The surface this nanobody covers is a patch of helix and loop on a DinB family protein, where acidic glutamates and exposed backbone lie beside a few hydrophobic side chains.

Target sequence: MNLLRANCELLRQGIQLLSRHDQRTFTASDPASYGSGIGAHLRHVLDHYRSFLDGMEKGMIDYDDRDRDTAEEKDRDVALASLSEIAGRLESTELDVGASVRVKVCASTVGEDLKSISSFGRELQFLVSHTVHHYALIAIASRMQGIHPDESFGVAPSTLKYLNTVRG

Starting nanobody: EVQLVESGGGLVQPGGSLRLSCAASGFTLEEYVNSWVRQAPGKGLEWIGRINQLSVKIYNPSLKSLVTISRDNSKNTLYLQMNSLRAEDTATYYCATSGEYAEIGELEYWGQGTTVTVSS

Predicted starting complex, target first:
């Protein structure tokens, strides 16, 4: 399976999910039940993809680089445009998944950030898992508002491939 | 002497394929960002794509299905493979180098170009 294609597919699932929401349901939150709103979860997803895309050009992926853009969190149409733009950037990229890349991540609130050696393939796998996690929370928030995502939404691409094989 | 020399241009029929080469001397391509740019007759410069020091390749989205960039570090040579060529792909093709980014305005050293003509 092509890891870049798997990540592009997840972003397309996000675009399709948002087509079922309006501005009110996109920003709604409920701390007593599903917690943060769909917009907040999507901003986290988009931030991680941006960190990967910027880092692949610089040789260092920094998932804690925080140019906060609250418009994506608060405006459904901005989030849709960002999903489309990031998917396009992934589609325009060709890389060797086995090649090494450095990664920086905050390991504690008071300590130094950790730097490690990783590969593009490992980081693309991390992006799949991170996105699926947020999509599971988005699916809960959507259903709590009476909006039912497609059956495949928030399902990892490897799980979808397996299900298609055993069902087919 | 620092030099970039493009080759492989010529006349090709619509639907055909062509592989362009860019041989570098006097410096190591792998230490820089390497780009392909083209200029059709009467038009401005159009960025095709780039390959960086980590061998990450970024393409112009409108050309991605048409082209493949590669670099042979042992030969210090950059390549552009073009497929399914159309008349609108007629242009002079340039290779260029830059430091960290490959915006057209930041391309510091250019070859002289090689001309591709797509015509029946």
């Amino acid at each position: 399976m092509n890891l870049l294609r798997a990540n592009c597919e997840l972003l397309r699932q996000g675009i399709q999910l948002l087509s079922r929401h309006d501005q009110r349901t996109f920003t709604a939150s409920d701390p007593a039940s599903y917690g943060s709103g769909i917009g907040a979860h999507l901003r986290h997803v988009l931030d991680h993809y941006r960190s990967f895309l910027d880092g692949m050009e610089k040789g260092m992926i920094d998932y804690d680089d925080r140019d906060r853009d609250t418009a994506e969190e608060k405006d459904r149409d901005v989030a849709l445009a960002s999903l489309s733009e990031i998917a396009g950037r992934l589609e325009s990229t060709e890389l060797d998944v086995g090649a090494s890349v450095r990664v920086k991540v905050c390991a504690s609130t008071v300590g130094e950030d950790l730097k490690s050696i990783s590969s593009f393939g490992r980081e693309l796998q991390f992006l799949v898992s991170h996105t699926v996690h947020h999509y599971a929370l988005i699916a809960i928030a959507s259903r709590m508002q009476g909006i039912h995502p497609d059956e495949s939404f928030g399902v990892a691409p490897s799980t979808l491939k397996y299900l298609n094989t055993v069902r087919g | 002497e620092v030099q970039l020399v493009e080759s492989g241009g010529g006349l090709v029929q619509p639907g055909g394929s062509l592989r362009l080469s860019c041989a570098a001397s006097g410096f190591t391509l792998e230490e820089y960002v390497n780009s392909w740019v083209r200029q059709a007759p009467g038009k401005g410069l159009e960025w095709i794509g780039r390959i960086n020091q980590l061998s990450v390749k970024i393409y112009n989205p409108s050309l991605k299905s048409l082209v493949t960039i590669s670099r042979d570090n042992s030969k210090n040579t950059l390549y552009l493979q073009m497929n399914s060529l159309r008349a609108e792909d007629t242009a002079t093709y340039y290779c260029a180098t830059s430091g960290e980014y490959a915006e057209i305005g930041e391309l510091e050293y250019w070859g002289q170009g090689t001309t591709v003509t797509v015509s029946s």

Every structure and outcome here comes from a prediction model's view of the interface, with nothing measured. Residues are numbered sequentially along each chain, not by an antibody scheme. All swaps are in the binder, and each mutant is compared with the parent sequence, meaning the best design so far.

## Mutant 1: N52R, L54I, K57Y

Q: In the binder's CDR2 loop, N52 hydrogen-bonds to the backbone of target M56, and L54 grazes target M56, G59 and F120. K57 holds target E94 through a backbone hydrogen bond, packing and a salt bridge. Do N52R, L54I and K57Y leave predicted binding better or worse?

A: Far worse. The model cannot place the binder with confidence. Lost polar contacts are a plausible cause, but no single swap can be blamed.

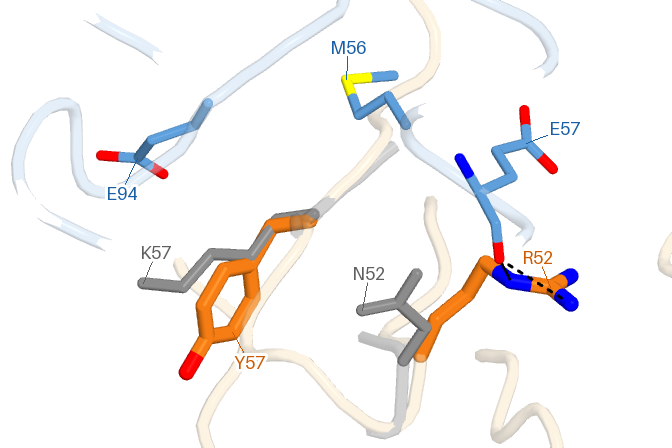
K57Y and N52R near target M56, E57 and E94, with old side chains in gray, new ones in orange and target residues in blue. Dashes in these pictures mark polar contacts in a single prediction; the description keeps to bonds found in a majority of the models.

## Mutant 2: Y59F

Q: Y59 in CDR2 pairs its backbone with that of target S92 and hydrogen-bonds to target E94. Consider Y59F, which removes the hydroxyl. Does it raise, lower or preserve predicted binding?

A: It raises it, and Y59F is carried forward. F59 keeps the backbone pairing and rests against target E94. The hydroxyl's bond may not have repaid the cost of shedding its water.

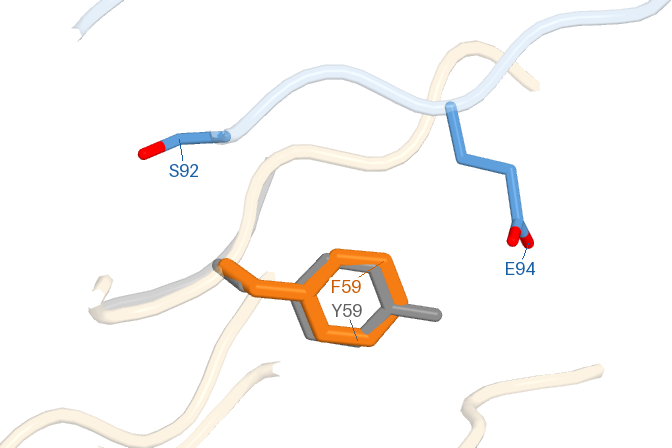
Y59F beside target S92 and E94.

## Mutant 3: R50N

Q: R50 in CDR2 forms a salt bridge with target E57. Which direction does modelled affinity move with R50N?

A: Downward. N50 makes no lasting contact with the target, probably because the short, neutral asparagine cannot hold the glutamate from here.

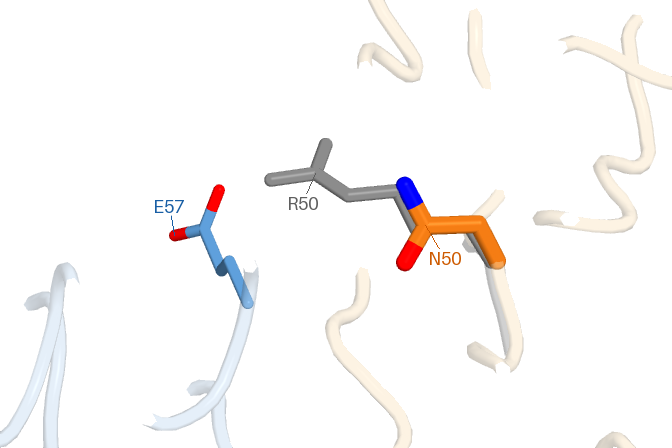
R50N beside target E57.

## Mutant 4: N52H, V56I, K57H

Q: Within CDR2, N52 bonds to the backbone of target M56, V56 nestles against target M56, L95 and F120, and K57 grips target E94. Is the N52H, V56I, K57H mutant predicted to bind worse than the parent sequence?

A: Yes, much worse, and no reliable complex emerges. The histidines may fail to replace the polar contacts, or isoleucine may crowd the hydrophobic patch.

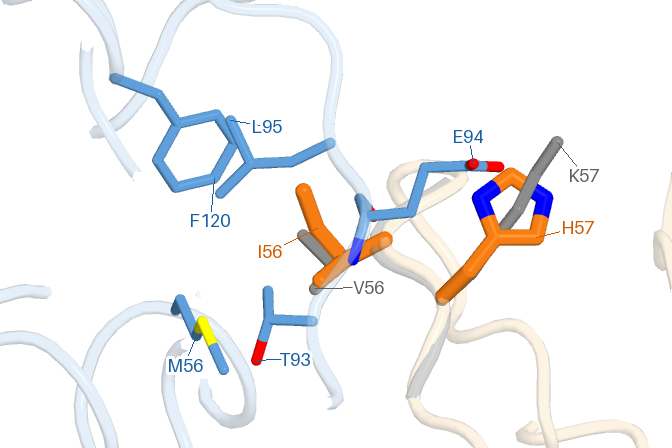
V56I and K57H laid onto the parent's pose, near target M56, E94, L95 and F120.

## Mutant 5: Y101A

Q: Y101 in CDR3 only brushes target K58. Is Y101A deleterious to predicted binding?

A: No, it is advantageous, and it joins the parent sequence. A101 just reaches target E57, while binder I58 stops packing against that residue. The contacts do not explain the gain, though a bulky ring at the rim may have been in the way.

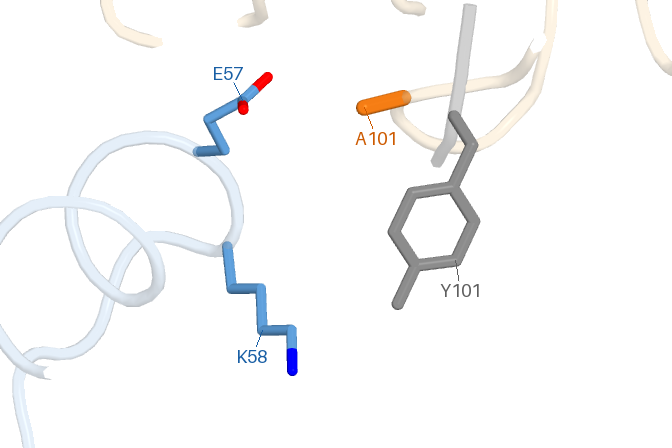
Y101A near target E57 and K58.

## Mutant 6: A101K

Q: The new A101 lies lightly against target E57. Does A101K make computed binding better or worse?

A: Worse. K101 finds no steady partner, despite the nearby acid. Binder I58 shifts from target T93 to M56 and E57, and binder V56 picks up target L95. With both lysine and tyrosine trailing alanine, small size seems to suit this position.

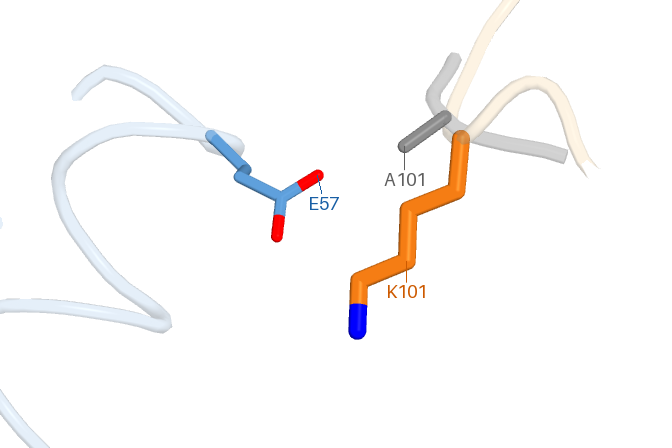
A101K near target E57.

## Mutant 7: R50H

Q: Consider R50H, another replacement for the arginine that forms a salt bridge with target E57. Does it raise, lower or preserve expected binding?

A: It roughly preserves it, and the parent sequence keeps R50. H50 hydrogen-bonds to target E57, binder N52 moves from that glutamate's backbone to its side chain, and binder V56 gains target L95. Set beside R50N, this suggests that engaging the glutamate matters more than having a salt bridge.

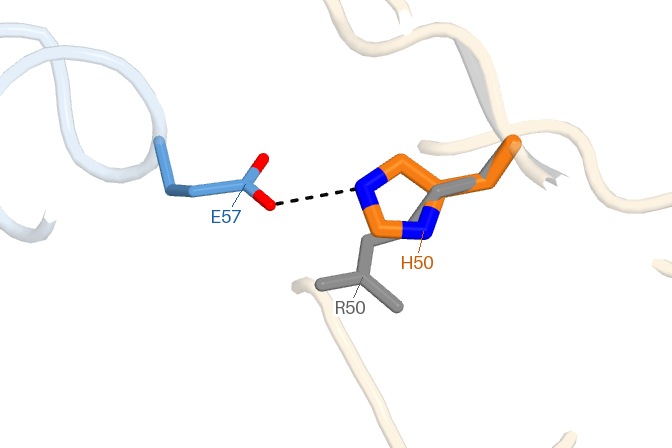
R50H beside target E57.

## Mutant 8: E30S

Q: E30 in CDR1 has no stable contact with the target. Which way does predicted affinity move with E30S?

A: It stays about where it is, and the swap is not kept. S30 makes no steady contact either, so the position is probably too remote for its charge to matter much.

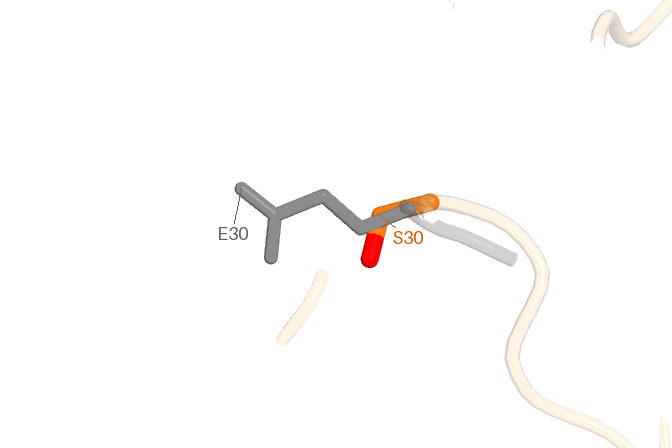
E30S, with no target residue close enough to draw.

## Mutant 9: N52V, L54W, A101N

Q: N52 bonds to the backbone of target M56 and E57, L54 leans on target G59 and F120, and A101 skims target E57. Is the N52V, L54W, A101N mutant expected to bind worse than the parent sequence?

A: Yes, far worse. V52 and binder I58 pack against target E57, while N101 has no steady partner. W54 lies along target E57, K58 and G59, bonding to backbone there. These additions apparently cannot make up for what goes missing, including the N52 hydrogen bonds and the L54 contact with target F120.

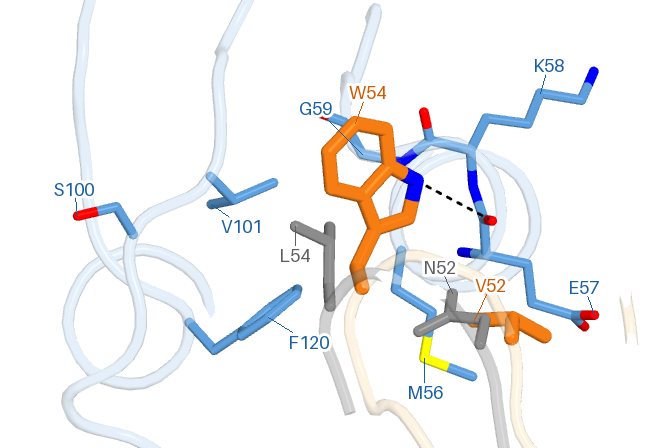
L54W and N52V among target M56, E57, K58, G59 and F120.

## Mutant 10: S55N, I58T, F59Y

Q: In CDR2, S55 grazes target E94, I58 sits against target T93, and F59 pairs with target S92 while resting on E94. Are S55N, I58T and F59Y together deleterious to modelled binding?

A: Yes, deleterious. N55 still only grazes the target, and T58 makes faint contact with target E57, S92 and T93. Y59 regains its bond to target E94, while binder N52 loses its bond to the target E57 backbone. Undoing Y59F likely contributes, and looser packing at 58 may too.

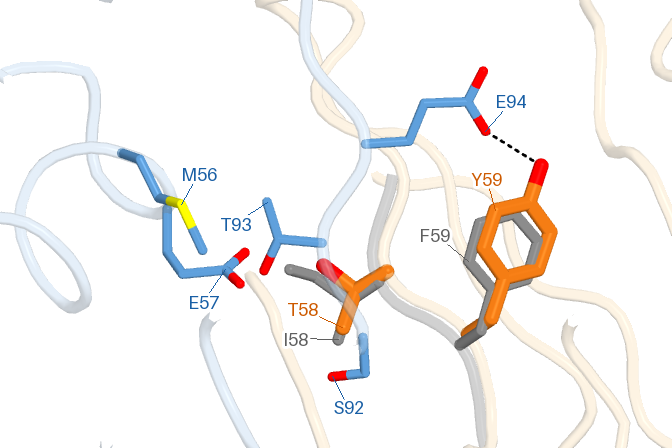
I58T and F59Y near target E57, S92, T93 and E94.

## Mutant 11: G99D

Q: G99 in CDR3 makes no consistent contact with the target. Does G99D leave predicted binding better or worse?

A: Neither; it looks about equal, so G99 stays. D99 also has no steady target contact, which may be why an extra negative charge is tolerated.

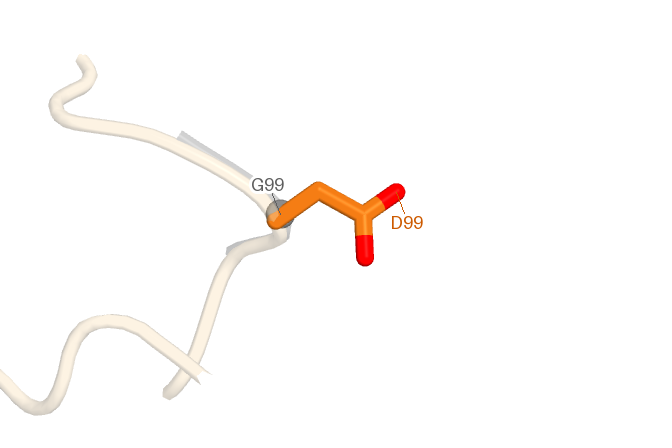
G99D, with no target residue near enough to show.

## Mutant 12: V56I, I58T, F59Y

Q: V56 packs against target M56 and F120, I58 against target T93, and F59 against target E94. Consider V56I, I58T and F59Y together. Do they raise, lower or preserve computed binding?

A: They lower it sharply, leaving no trustworthy pose. Mutant 10 shares I58T and F59Y yet still docks, so suspicion falls on the extra bulk at 56, although V56I is not tested alone.

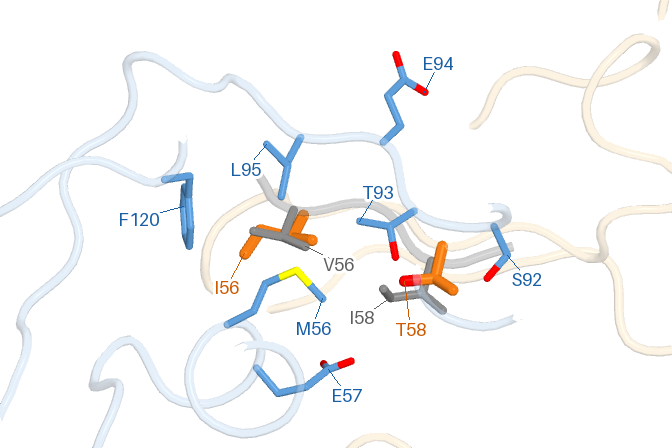
V56I and I58T near target M56, T93, L95 and F120.

## Mutant 13: S55N, V56P, A101L

Q: S55 and A101 lightly touch target E94 and E57 respectively, and V56 sits on target M56 and F120. Which direction does expected affinity move with S55N, V56P and A101L?

A: Steeply downward, and the binder's placement becomes uncertain. Proline could distort the CDR2 backbone, and leucine restores bulk at 101, but their effects cannot be separated.

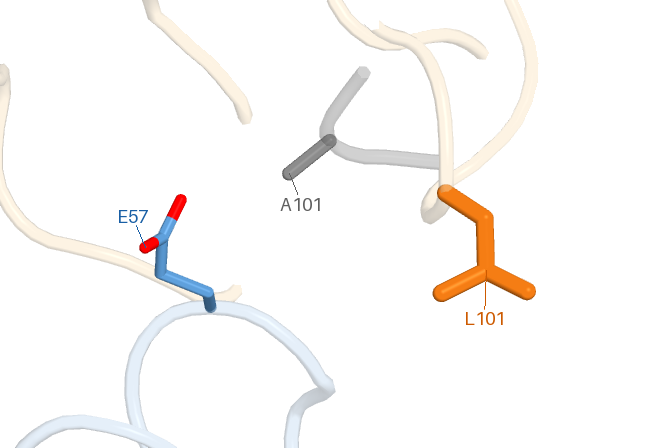
A101L laid onto the parent's pose, near target E57.

## Mutant 14: I58T, F59Y, G99K

Q: I58 contacts target T93, F59 contacts target S92 and E94, and G99 has no regular partner. Is the I58T, F59Y, G99K mutant predicted to bind worse than the parent sequence?

A: Yes, worse. K99 finds no partner, and the rest echoes mutant 10: T58 touches only lightly, Y59 bonds to target E94, and binder N52 lets go of the target E57 backbone. The repetition points to the shared pair of swaps.

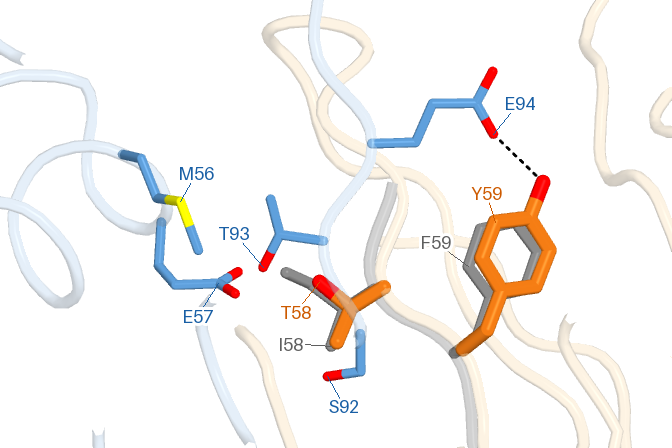
F59Y and I58T near target E57, S92, T93 and E94.

## Mutant 15: Y32R, R50H, G99D

Q: Y32 in CDR1 and G99 in CDR3 lack steady target contacts, while R50 has its salt bridge with target E57. Is combining Y32R, R50H and G99D deleterious to predicted binding?

A: No, it is advantageous, and all three enter the parent sequence. H50 and binder N52 hydrogen-bond to target E57, and binder V56 gains target L95, just as with R50H alone. Neither R32 nor D99 settles on the target, so the contacts leave the gain unexplained. Since R50H and G99D are each neutral alone, it may come from Y32R or from the combination.

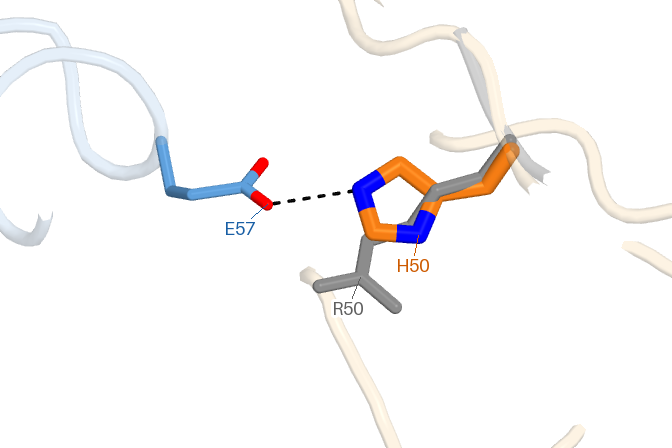
R50H next to target E57.

## Mutant 16: F59Q

Q: In this parent sequence, F59 holds the target through its backbone pairing with target S92. Does F59Q leave modelled binding better or worse?

A: Far worse. Q59 keeps the pairing, and binder K57 even regains a salt bridge with target E94, so the contacts do not account for the drop. Perhaps a rigid ring supports this stretch of CDR2 in a way that flexible, polar glutamine cannot.

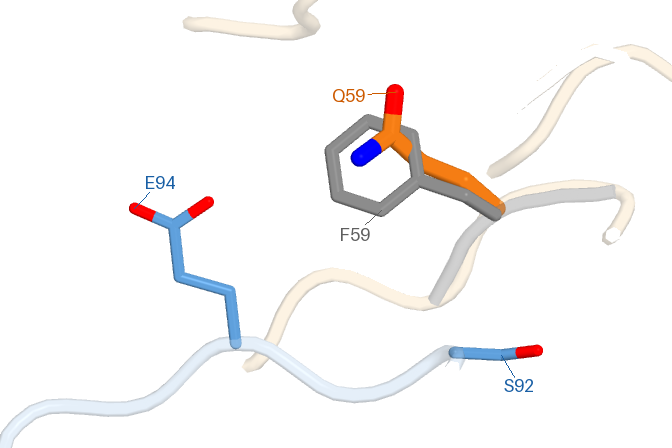
F59Q beside target S92 and E94.

## Mutant 17: L54V, K57Y, I58H

Q: L54 rests on target F120, K57 lies against target E94 and pairs with its backbone, and I58 packs against target M56 and T93. Consider L54V, K57Y and I58H. Do they raise, lower or preserve predicted binding?

A: They lower it greatly, and no convincing complex forms. Shortening 54 while putting rings at 57 and 58 probably spoils the fit of CDR2, though each swap's share is unknown.

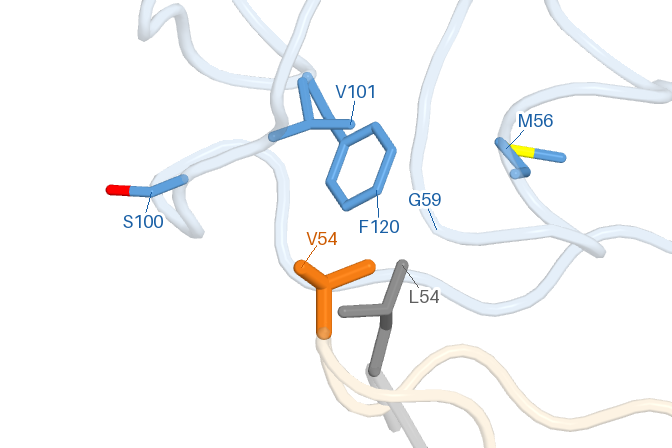
L54V near target M56, G59 and F120.

## What this target wants

The best design overall is mutant 15, which carries Y32R, R50H, Y59F, G99D and Y101A. Its interface is confidently modelled, and it is predicted to bind far better than the start.

Final nanobody: EVQLVESGGGLVQPGGSLRLSCAASGFTLEERVNSWVRQAPGKGLEWIGHINQLSVKIFNPSLKSLVTISRDNSKNTLYLQMNSLRAEDTATYYCATSDEAAEIGELEYWGQGTTVTVSS

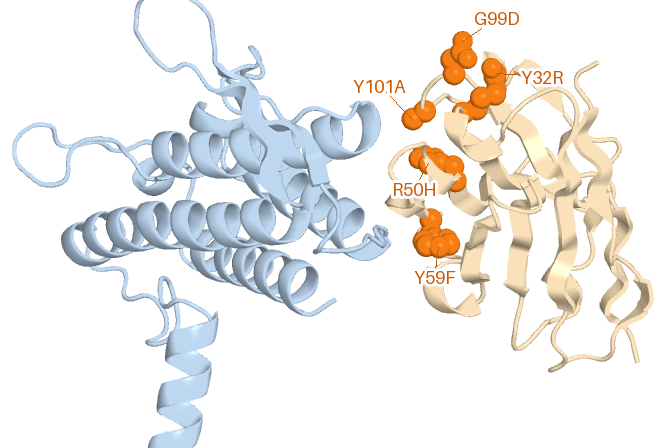
The whole final complex, with the target in pale blue, the binder in pale orange and side chains that differ from the start as orange spheres.

The predictions favor an interface carried by CDR2, with framework K64 resting on target E91 and S92. On the polar side, they favor histidine or arginine at binder position 50 to engage target E57, and asparagine at 52 to bond with that glutamate and the backbone of target M56. Binder K57 and F59 pair backbone to backbone with target E94 and S92, and phenylalanine is preferred at 59 over tyrosine and especially glutamine.

On the hydrophobic side, binder L54, V56 and I58 cover target M56, T93, L95 and F120. The case for keeping these aliphatic side chains, like N52 and K57, rests on combined swaps, all of which fare worse in the model.

At the rim, the predictions favor a small alanine at 101, and they support R32 and D99 as a package with H50. They argue against a side chain at 50 that loses hold of target E57, bulk at 101, a polar side chain at 59, and replacing several CDR2 contact residues at once.